The target is a MoaD/ThiS family protein from Desulfofustis sp., and the binder is a nanobody (VHH). All structures and binding effects described here are computed predictions; none has been measured.

Target sequence: MNVDVTLFPPLRENRFSKSAVTLADSATVQSLLDKLMIDREQVESIYVNGREASFDQRLHAGDRITFLPFIGGG

Starting nanobody: QVQLQESGGGLVQAGGSLRLSCAASGSISNILEVGWYRQAPGKQRELVAAIFKGGSTYYANSVKGRFTISRDNAANTVYLQMNSLKPEDTAVYYCNVKRLLSDGPIPDYWGQGTQVTVSS

Predicted structure:
Amino acid sequence: MNVDVTLFPPLRENRFSKSAVTLADSATVQSLLDKLMIDREQVESIYVNGREASFDQRLHAGDRITFLPFIGGG
Amino acid sequence: QVQLQESGGGLVQAGGSLRLSCAASGSISNILEVGWYRQAPGKQRELVAAIFKGGSTYYANSVKGRFTISRDNAANTVYLQMNSLKPEDTAVYYCNVKRLLSDGPIPDYWGQGTQVTVSS
């Protein structure tokens, strides 16, 4: 199945800003992160179809996923 | 519709400071990212600084410690304080807003840009 992914810096460095990503039909948000080689600790918030989501949320074809980066305290 | 208007650009000597402003108007709800981008001649537009939903800030490595992004929610305005300016900071600076919508792709809104020129 294909999902549409939007990334922001620093997550998009050496990756992409927007792209379709092919996943197995039973994939979750965590499966997507694993494929992109993004650690969950780098992610502050997950949005699927405009709604906040969890790492365990199951994905479906045509879903729109956005990750907001965790930048860390300063 | 969201309209963005930048101001505060100009000519400044190296080591100087400028403060850019971006006033936003229109239907501004559910903001995913507010950012400052820049584009030098012959280069791709690059993100300089951003405020994400939830308040986290990002800075490009080339500007860390010199630039500060801030937001005035009551005025729907975003600022970029640029200190210790270098000639390599010369570019057109664009304000950008990305909104989070439940029923479509993430819309991008851009200002017209403001020129910053840093002389040696």
């Amino acid at each position: 199945m294909n999902v549409d992914v939007t990334l922001f810096p620093p997550l998009r460095e050496n990756r992409f800003s927007k792209s379709a990503v092919t996943l197995a039909d039973s994939a979750t948000v965590q499966s997507l992160l694993d494929k992109l080689m993004i650690d969950r600790e780098q992610v502050e918030s997950i949005y699927v179809n405009g709604r906040e989501a969890s790492f365990d949320q199951r994905l479906h074809a045509g879903d729109r996923i956005t990750f907001l980066p965790f930048i860390g305290g300063g | 519709q969201v309209q963005l208007q930048e101001s505060g650009g100009g000519l400044v000597q190296a080591g100087g400071s400028l403060r850019l402003s971006c006033a936003a108007s229109g239907s501004i709800s559910n903001i995913l990212e507010v950012g400052w981008y820049r584009q030098a001649p012959g280069k791709q537009r690059e993100l300089v600084a951003a405020i994400f939903k939830g308040g986290s800030t990002y800075y490009a490595n080339s500007v860390k410690g010199r630039f500060t992004i801030s937001r005035d929610n009551a005025a729907n305005t975003v600022y970029l304080q640029m200190n210790s300016l270098k000639p390599e900071d010369t570019a057109v600076y664009y304000c950008n807003v990305k909104r989070l919508l439940s029923d479509g792709p993430i819309p991008d809104y851009w200002g017209q840009g403001t020129q910053v020129t840093v002389s040696s």

The target site spans strand residues such as Tyr47, Arg64 and Leu68, along with loop residues such as Phe8, Pro9 and Ile71. Numbering runs sequentially along each chain and follows no antibody scheme. Each round edits the baseline, the best design so far.

Does L101Y+G104N reduce the binder's affinity for the target? Yes, it is predicted to, and the starting design remains the baseline. Both edits put larger side chains in CDR3, the third binding loop. Neither design can be placed reliably on the target, so contacts cannot explain the difference.

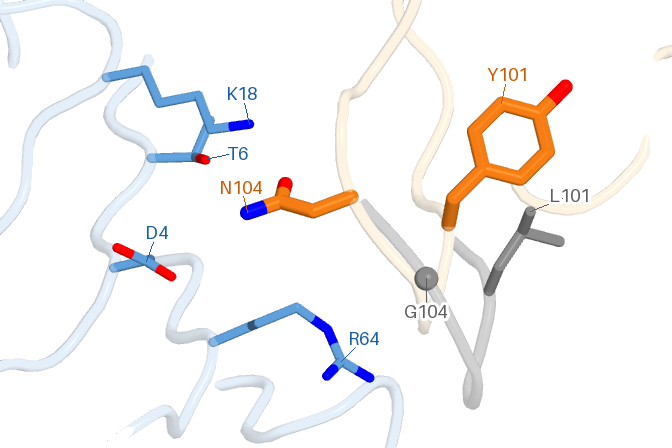
L101Y+G104N is shown with target Thr6, Lys18 and Arg64, with old side chains in gray, new ones in orange and target residues in blue. Only one of the repeated predictions is pictured each time, with dashes for its possible hydrogen bonds; some don't hold up in repeat predictions, and the text doesn't count them.

Does binding survive F52W intact? No, predicted binding weakens, and the edit is dropped. Tryptophan enlarges an aromatic side chain in CDR2, but the binder's placement stays uncertain, leaving the cause open.

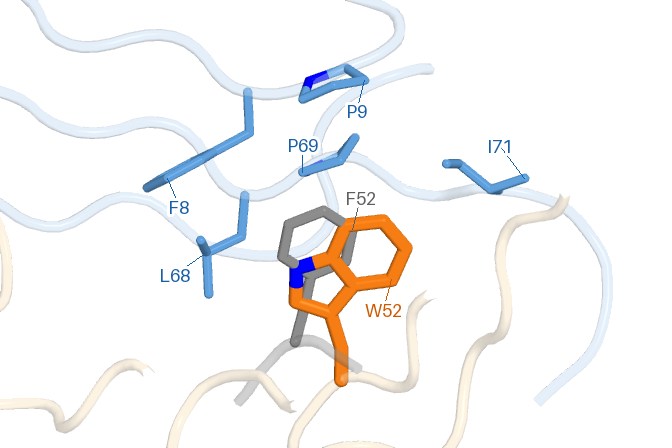
F52W is shown with target Phe8, Pro69 and Ile71.

What does G54Y do to binding? It greatly enhances predicted binding and enters the baseline. The binder now has a defined pose, in which Tyr54 of CDR2 rests against target Ser45 and Leu68 and hydrogen-bonds to target Tyr47. Tyrosine probably anchors the loop by supplying a ring and a hydroxyl where glycine has no side chain.

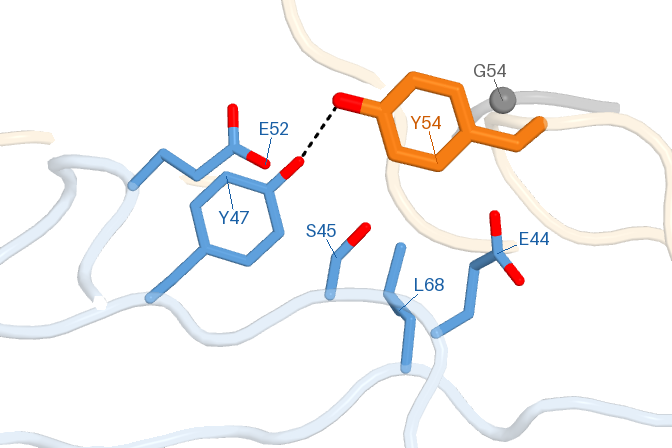
G54Y is shown with target Ser45, Tyr47 and Leu68.

What consequence does V34T+P105G have for binding? Predicted binding becomes much stronger, and both edits are carried forward. Position 34 in CDR1 makes no lasting target contact before or after, and position 105 in CDR3 only grazes target Arg64.

Nearby, binder Asp103 gains a salt bridge and a backbone hydrogen bond to that arginine, replacing backbone bonds from binder Leu101, Ser102 and Gly104. Exchanging rigid proline for flexible glycine may let the loop pair these opposite charges, though this round cannot separate the two edits.

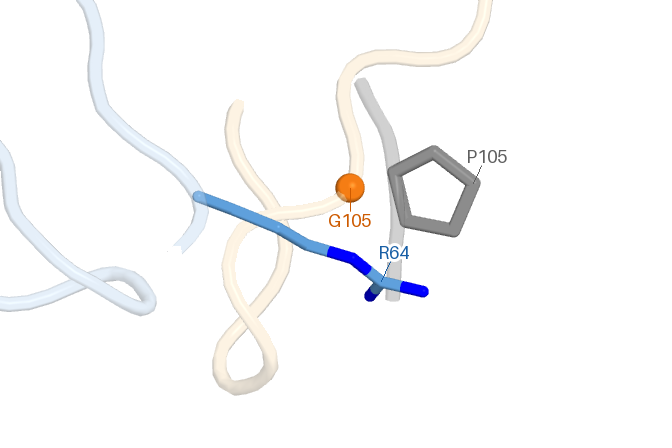
P105G is shown with target Arg64.

Is F52K a gain or a loss for binding? It is a large predicted loss, so the baseline stands. Binder Phe52 nestles against target Phe8, Pro69 and Ile71, whereas the lysine variant has no reliable pose. A flexible, charged chain is probably a poor substitute for a ring on this nonpolar patch.

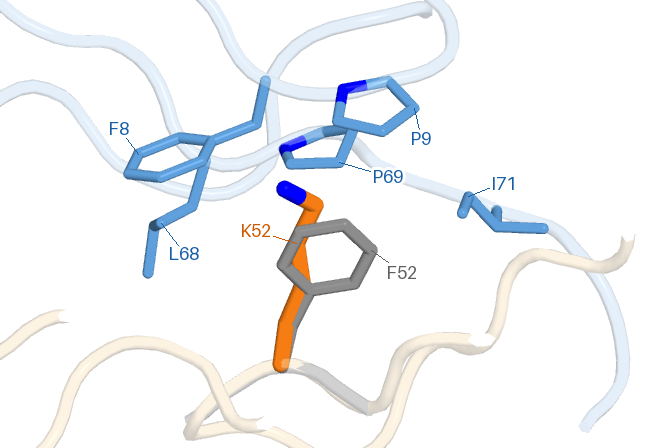
F52K is laid onto the earlier design's pose, with target Phe8, Pro69 and Ile71.

Is I28T deleterious to binding? No, it is predicted to be roughly neutral, and the baseline keeps Ile28. Neither side chain at this CDR1 position stays in contact with the target, which may be why a smaller, more polar residue is tolerated.

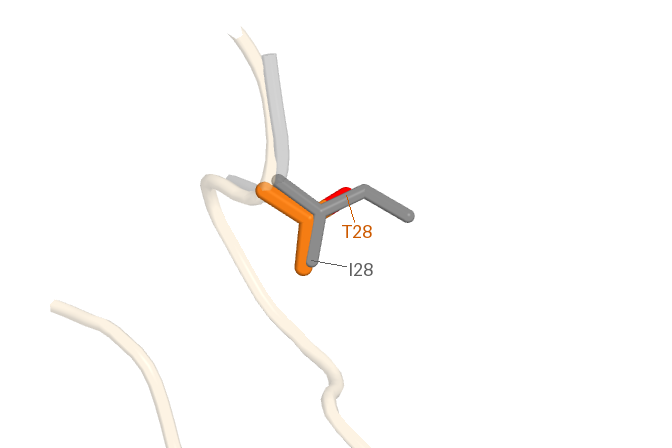
I28T is shown with no target residue close enough to draw.

Does F52H+G104Q reduce affinity? Yes, predicted affinity falls sharply, and neither edit is kept. The variant has no dependable placement. Histidine offers a smaller, more polar ring to the nonpolar patch, while glutamine adds bulk where binder Gly104 skims target Asn49, Gly50 and Arg64. Either change could be responsible.

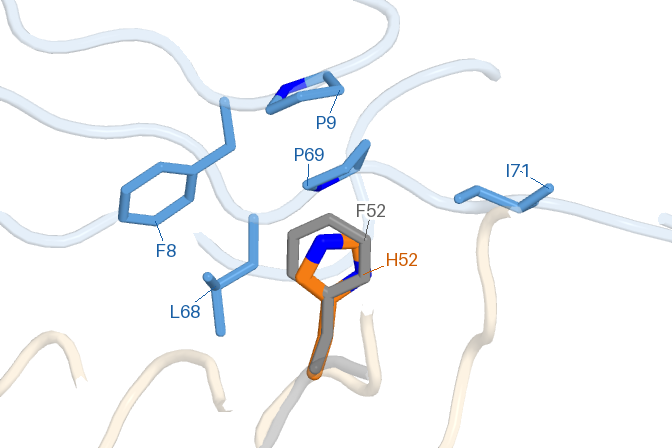
F52H is shown with target Phe8, Pro69 and Ile71.

Does binding survive E33R+D103S intact? No, modelled binding weakens greatly, and the baseline holds. Binder Glu33 in CDR1 ordinarily lies against target Phe8, and binder Asp103 pairs with target Arg64. With both edits, the pose becomes uncertain. Removing two negative charges and adding a positive one may suit this arginine-bearing site poorly.

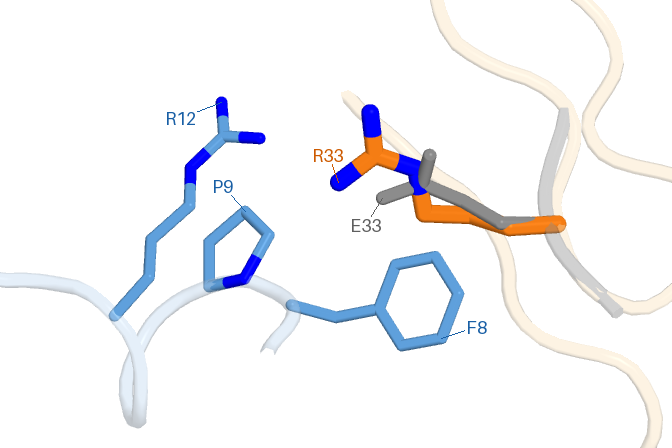
E33R is laid onto the earlier design's pose, with target Phe8, Pro9 and Arg12.

What does Y54G+G105P do to binding? It severely impairs predicted binding, so both reversions are discarded. Binder position 54 loses its hold on target Tyr47 and Leu68 and merely brushes target Glu44. Binder Asp103 also loses both links to target Arg64.

New hydrogen bonds, from binder Ser56 to target Glu44 and from the binder's Ser102 and Gly104 backbone to target Arg64, apparently fail to compensate. This variant still carries V34T, so that edit alone cannot sustain the earlier gains.

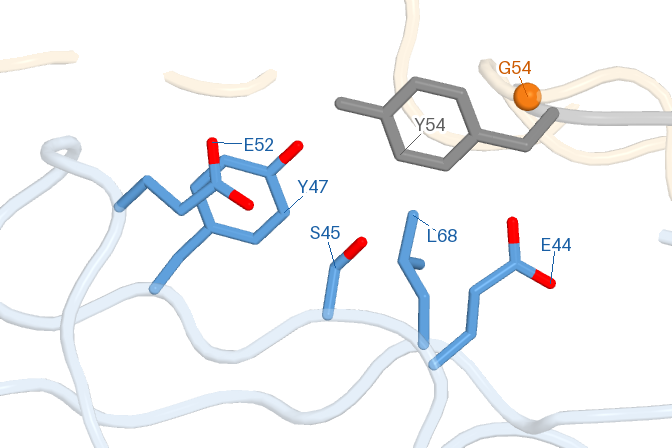
Y54G is shown with target Glu44, Tyr47 and Leu68.

What consequence does D103S+G104S have for binding? Computed binding becomes much weaker, and the pair is dropped. Binder Ser103 only grazes target Arg64, without the salt bridge or backbone bond, and binder Ser104 loses glycine's light contacts. The missing charge is a plausible cause, but so is reduced loop flexibility.

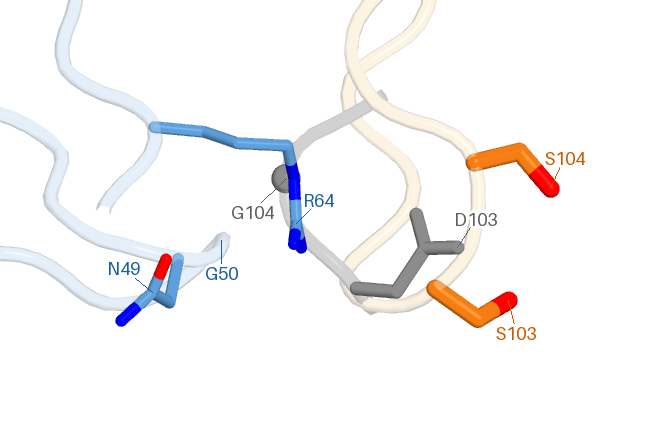
D103S+G104S is shown with target Asn49, Gly50 and Arg64.

Is F52Y+L100W a gain or a loss? The prediction is a heavy loss, leaving the baseline in place. Binder Tyr52 keeps phenylalanine's packing partners and adds a hydrogen bond to the backbone of target Pro9. In CDR3, Trp100 lies against target Tyr47 and Gly50 as leucine does, and binder Lys53 gains a hydrogen bond to that tyrosine. These contacts do not explain the loss, a reminder that extra hydrogen bonds need not improve a design.

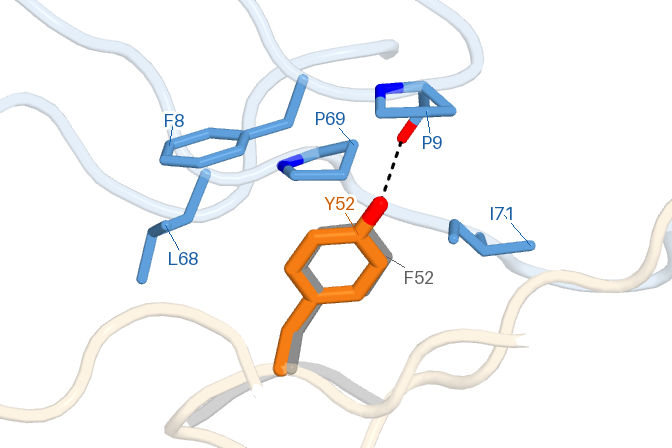
F52Y is shown with target Phe8, Pro9, Pro69 and Ile71.

Is K53N+L100G deleterious to binding? Yes, it is predicted to be highly deleterious and is not kept. Lys53 in CDR2 only brushes target Tyr47 and Leu68, while binder Leu100 sits against target Tyr47 and Gly50. The variant has no clear pose, perhaps because glycine removes that packing, although K53N may contribute.

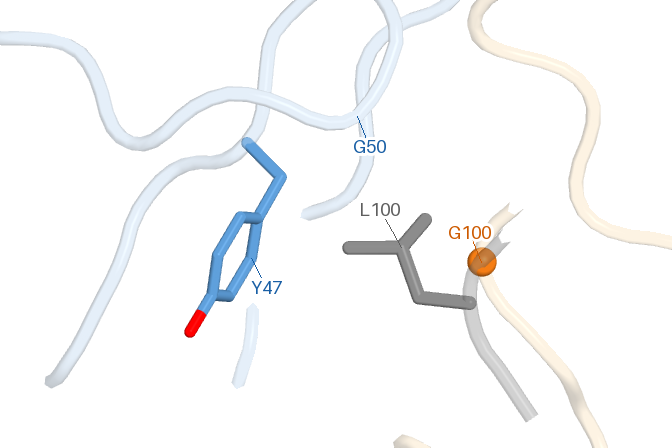
L100G is shown with target Tyr47 and Gly50.

Does K53I+L100N reduce affinity? No, predicted affinity stays about the same, and the baseline is unchanged. Binder Ile53 lightly touches target Leu68. Binder Asn100 still lies against target Tyr47 and hydrogen-bonds to the backbone of target Gly50, while binder Tyr54 shifts its hydrogen bond from target Tyr47 to the backbone of target Pro69. Asparagine is close to leucine in size, which may matter more here than polarity.

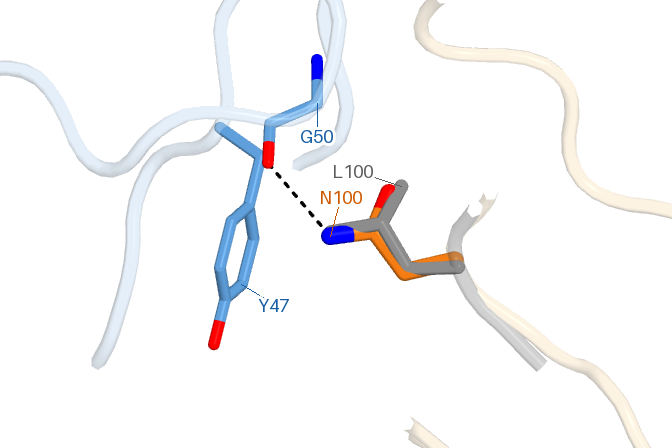
L100N is shown with target Tyr47 and Gly50.

Does binding survive G104K intact? No, it is predicted to weaken greatly, so glycine stays. Binder Lys104 finds no stable partner, and binder Asp103 loses both links to target Arg64, which takes a backbone bond from binder Ser102 instead. Lysine's bulk, charge or more restricted backbone may disturb the loop shape that presents the aspartate.

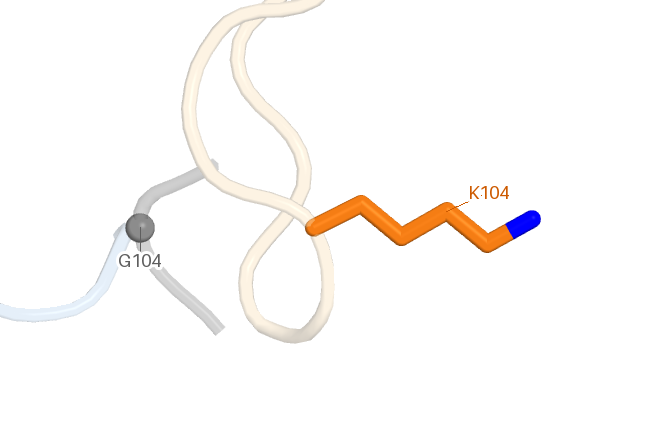
G104K is shown with the old binder laid onto the new pose and no target residue close enough to draw.

What does T57V do to binding? It leaves predicted binding essentially unchanged and is not adopted. Threonine and valine have similar shapes, and both just graze target Ile71 from CDR2, suggesting that the hydroxyl contributes little.

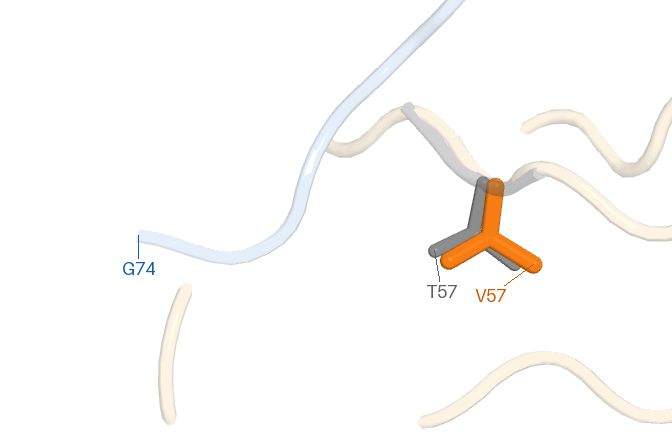
T57V is shown with target Gly74.

What consequence does L32R+D103E have for binding? Predicted binding becomes far weaker, and neither edit is kept. Leu32 in CDR1 fits against target Phe8, Tyr47 and Leu68, whereas the variant cannot be placed with confidence. Arginine may be unwelcome on that largely nonpolar surface. Glutamate preserves the charge at binder position 103, but its extra length could also upset the pairing with target Arg64.

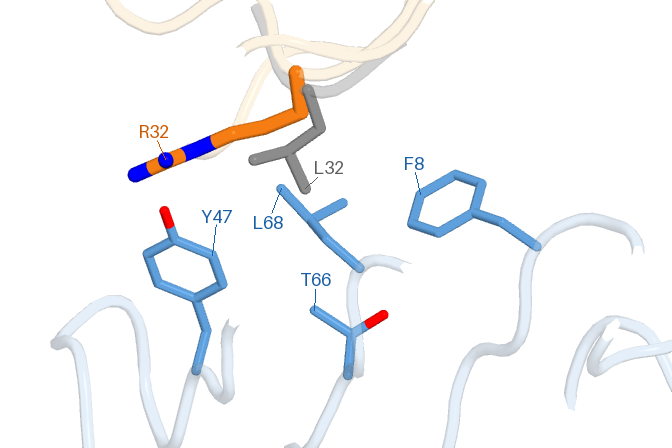
L32R is laid onto the earlier design's pose, with target Phe8, Tyr47 and Leu68.

The best design overall is the baseline from the fourth round, carrying V34T+G54Y+P105G. It is predicted to bind far better than the starting nanobody, through a confidently modelled interface.

Final nanobody: QVQLQESGGGLVQAGGSLRLSCAASGSISNILETGWYRQAPGKQRELVAAIFKYGSTYYANSVKGRFTISRDNAANTVYLQMNSLKPEDTAVYYCNVKRLLSDGGIPDYWGQGTQVTVSS

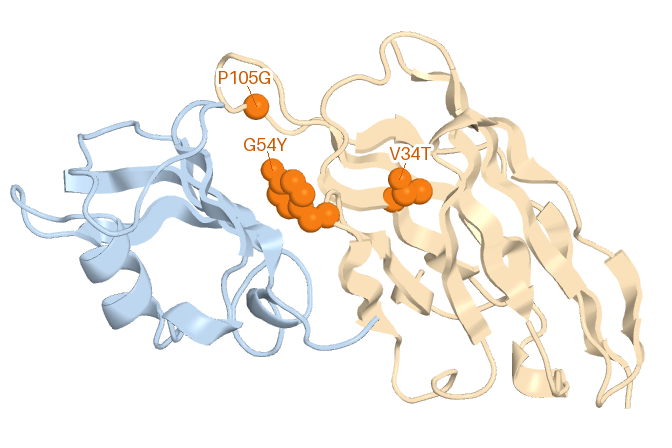
The final complex is shown with the target in pale blue, the binder in pale orange and side chains that differ from the start as orange spheres.

Against this target, the predictions favor a binder that covers the nonpolar surface and sets a negative charge beside target Arg64. On the binder, that means nonpolar Leu32, the phenyl ring of Phe52, the ring and hydroxyl of Tyr54, and acidic Asp103 followed by flexible Gly104 and Gly105. A medium-sized side chain at binder position 100 appears to suit target Tyr47. Binder Tyr58, never edited, adds packing against target Pro9, Pro10 and Ile71 and a hydrogen bond to target Glu13, while binder Ile106 covers target Thr6 and Thr66.

Single edits argue against lysine at binder positions 52 and 104, glycine at 54 and, in the starting design, tryptophan at 52. Paired edits suggest, less directly, avoiding arginine at 32 or 33, replacements for Asp103, and very small or very large residues at 100. The edits tried at binder positions 28 and 57, which have little or no target contact, bring no predicted benefit.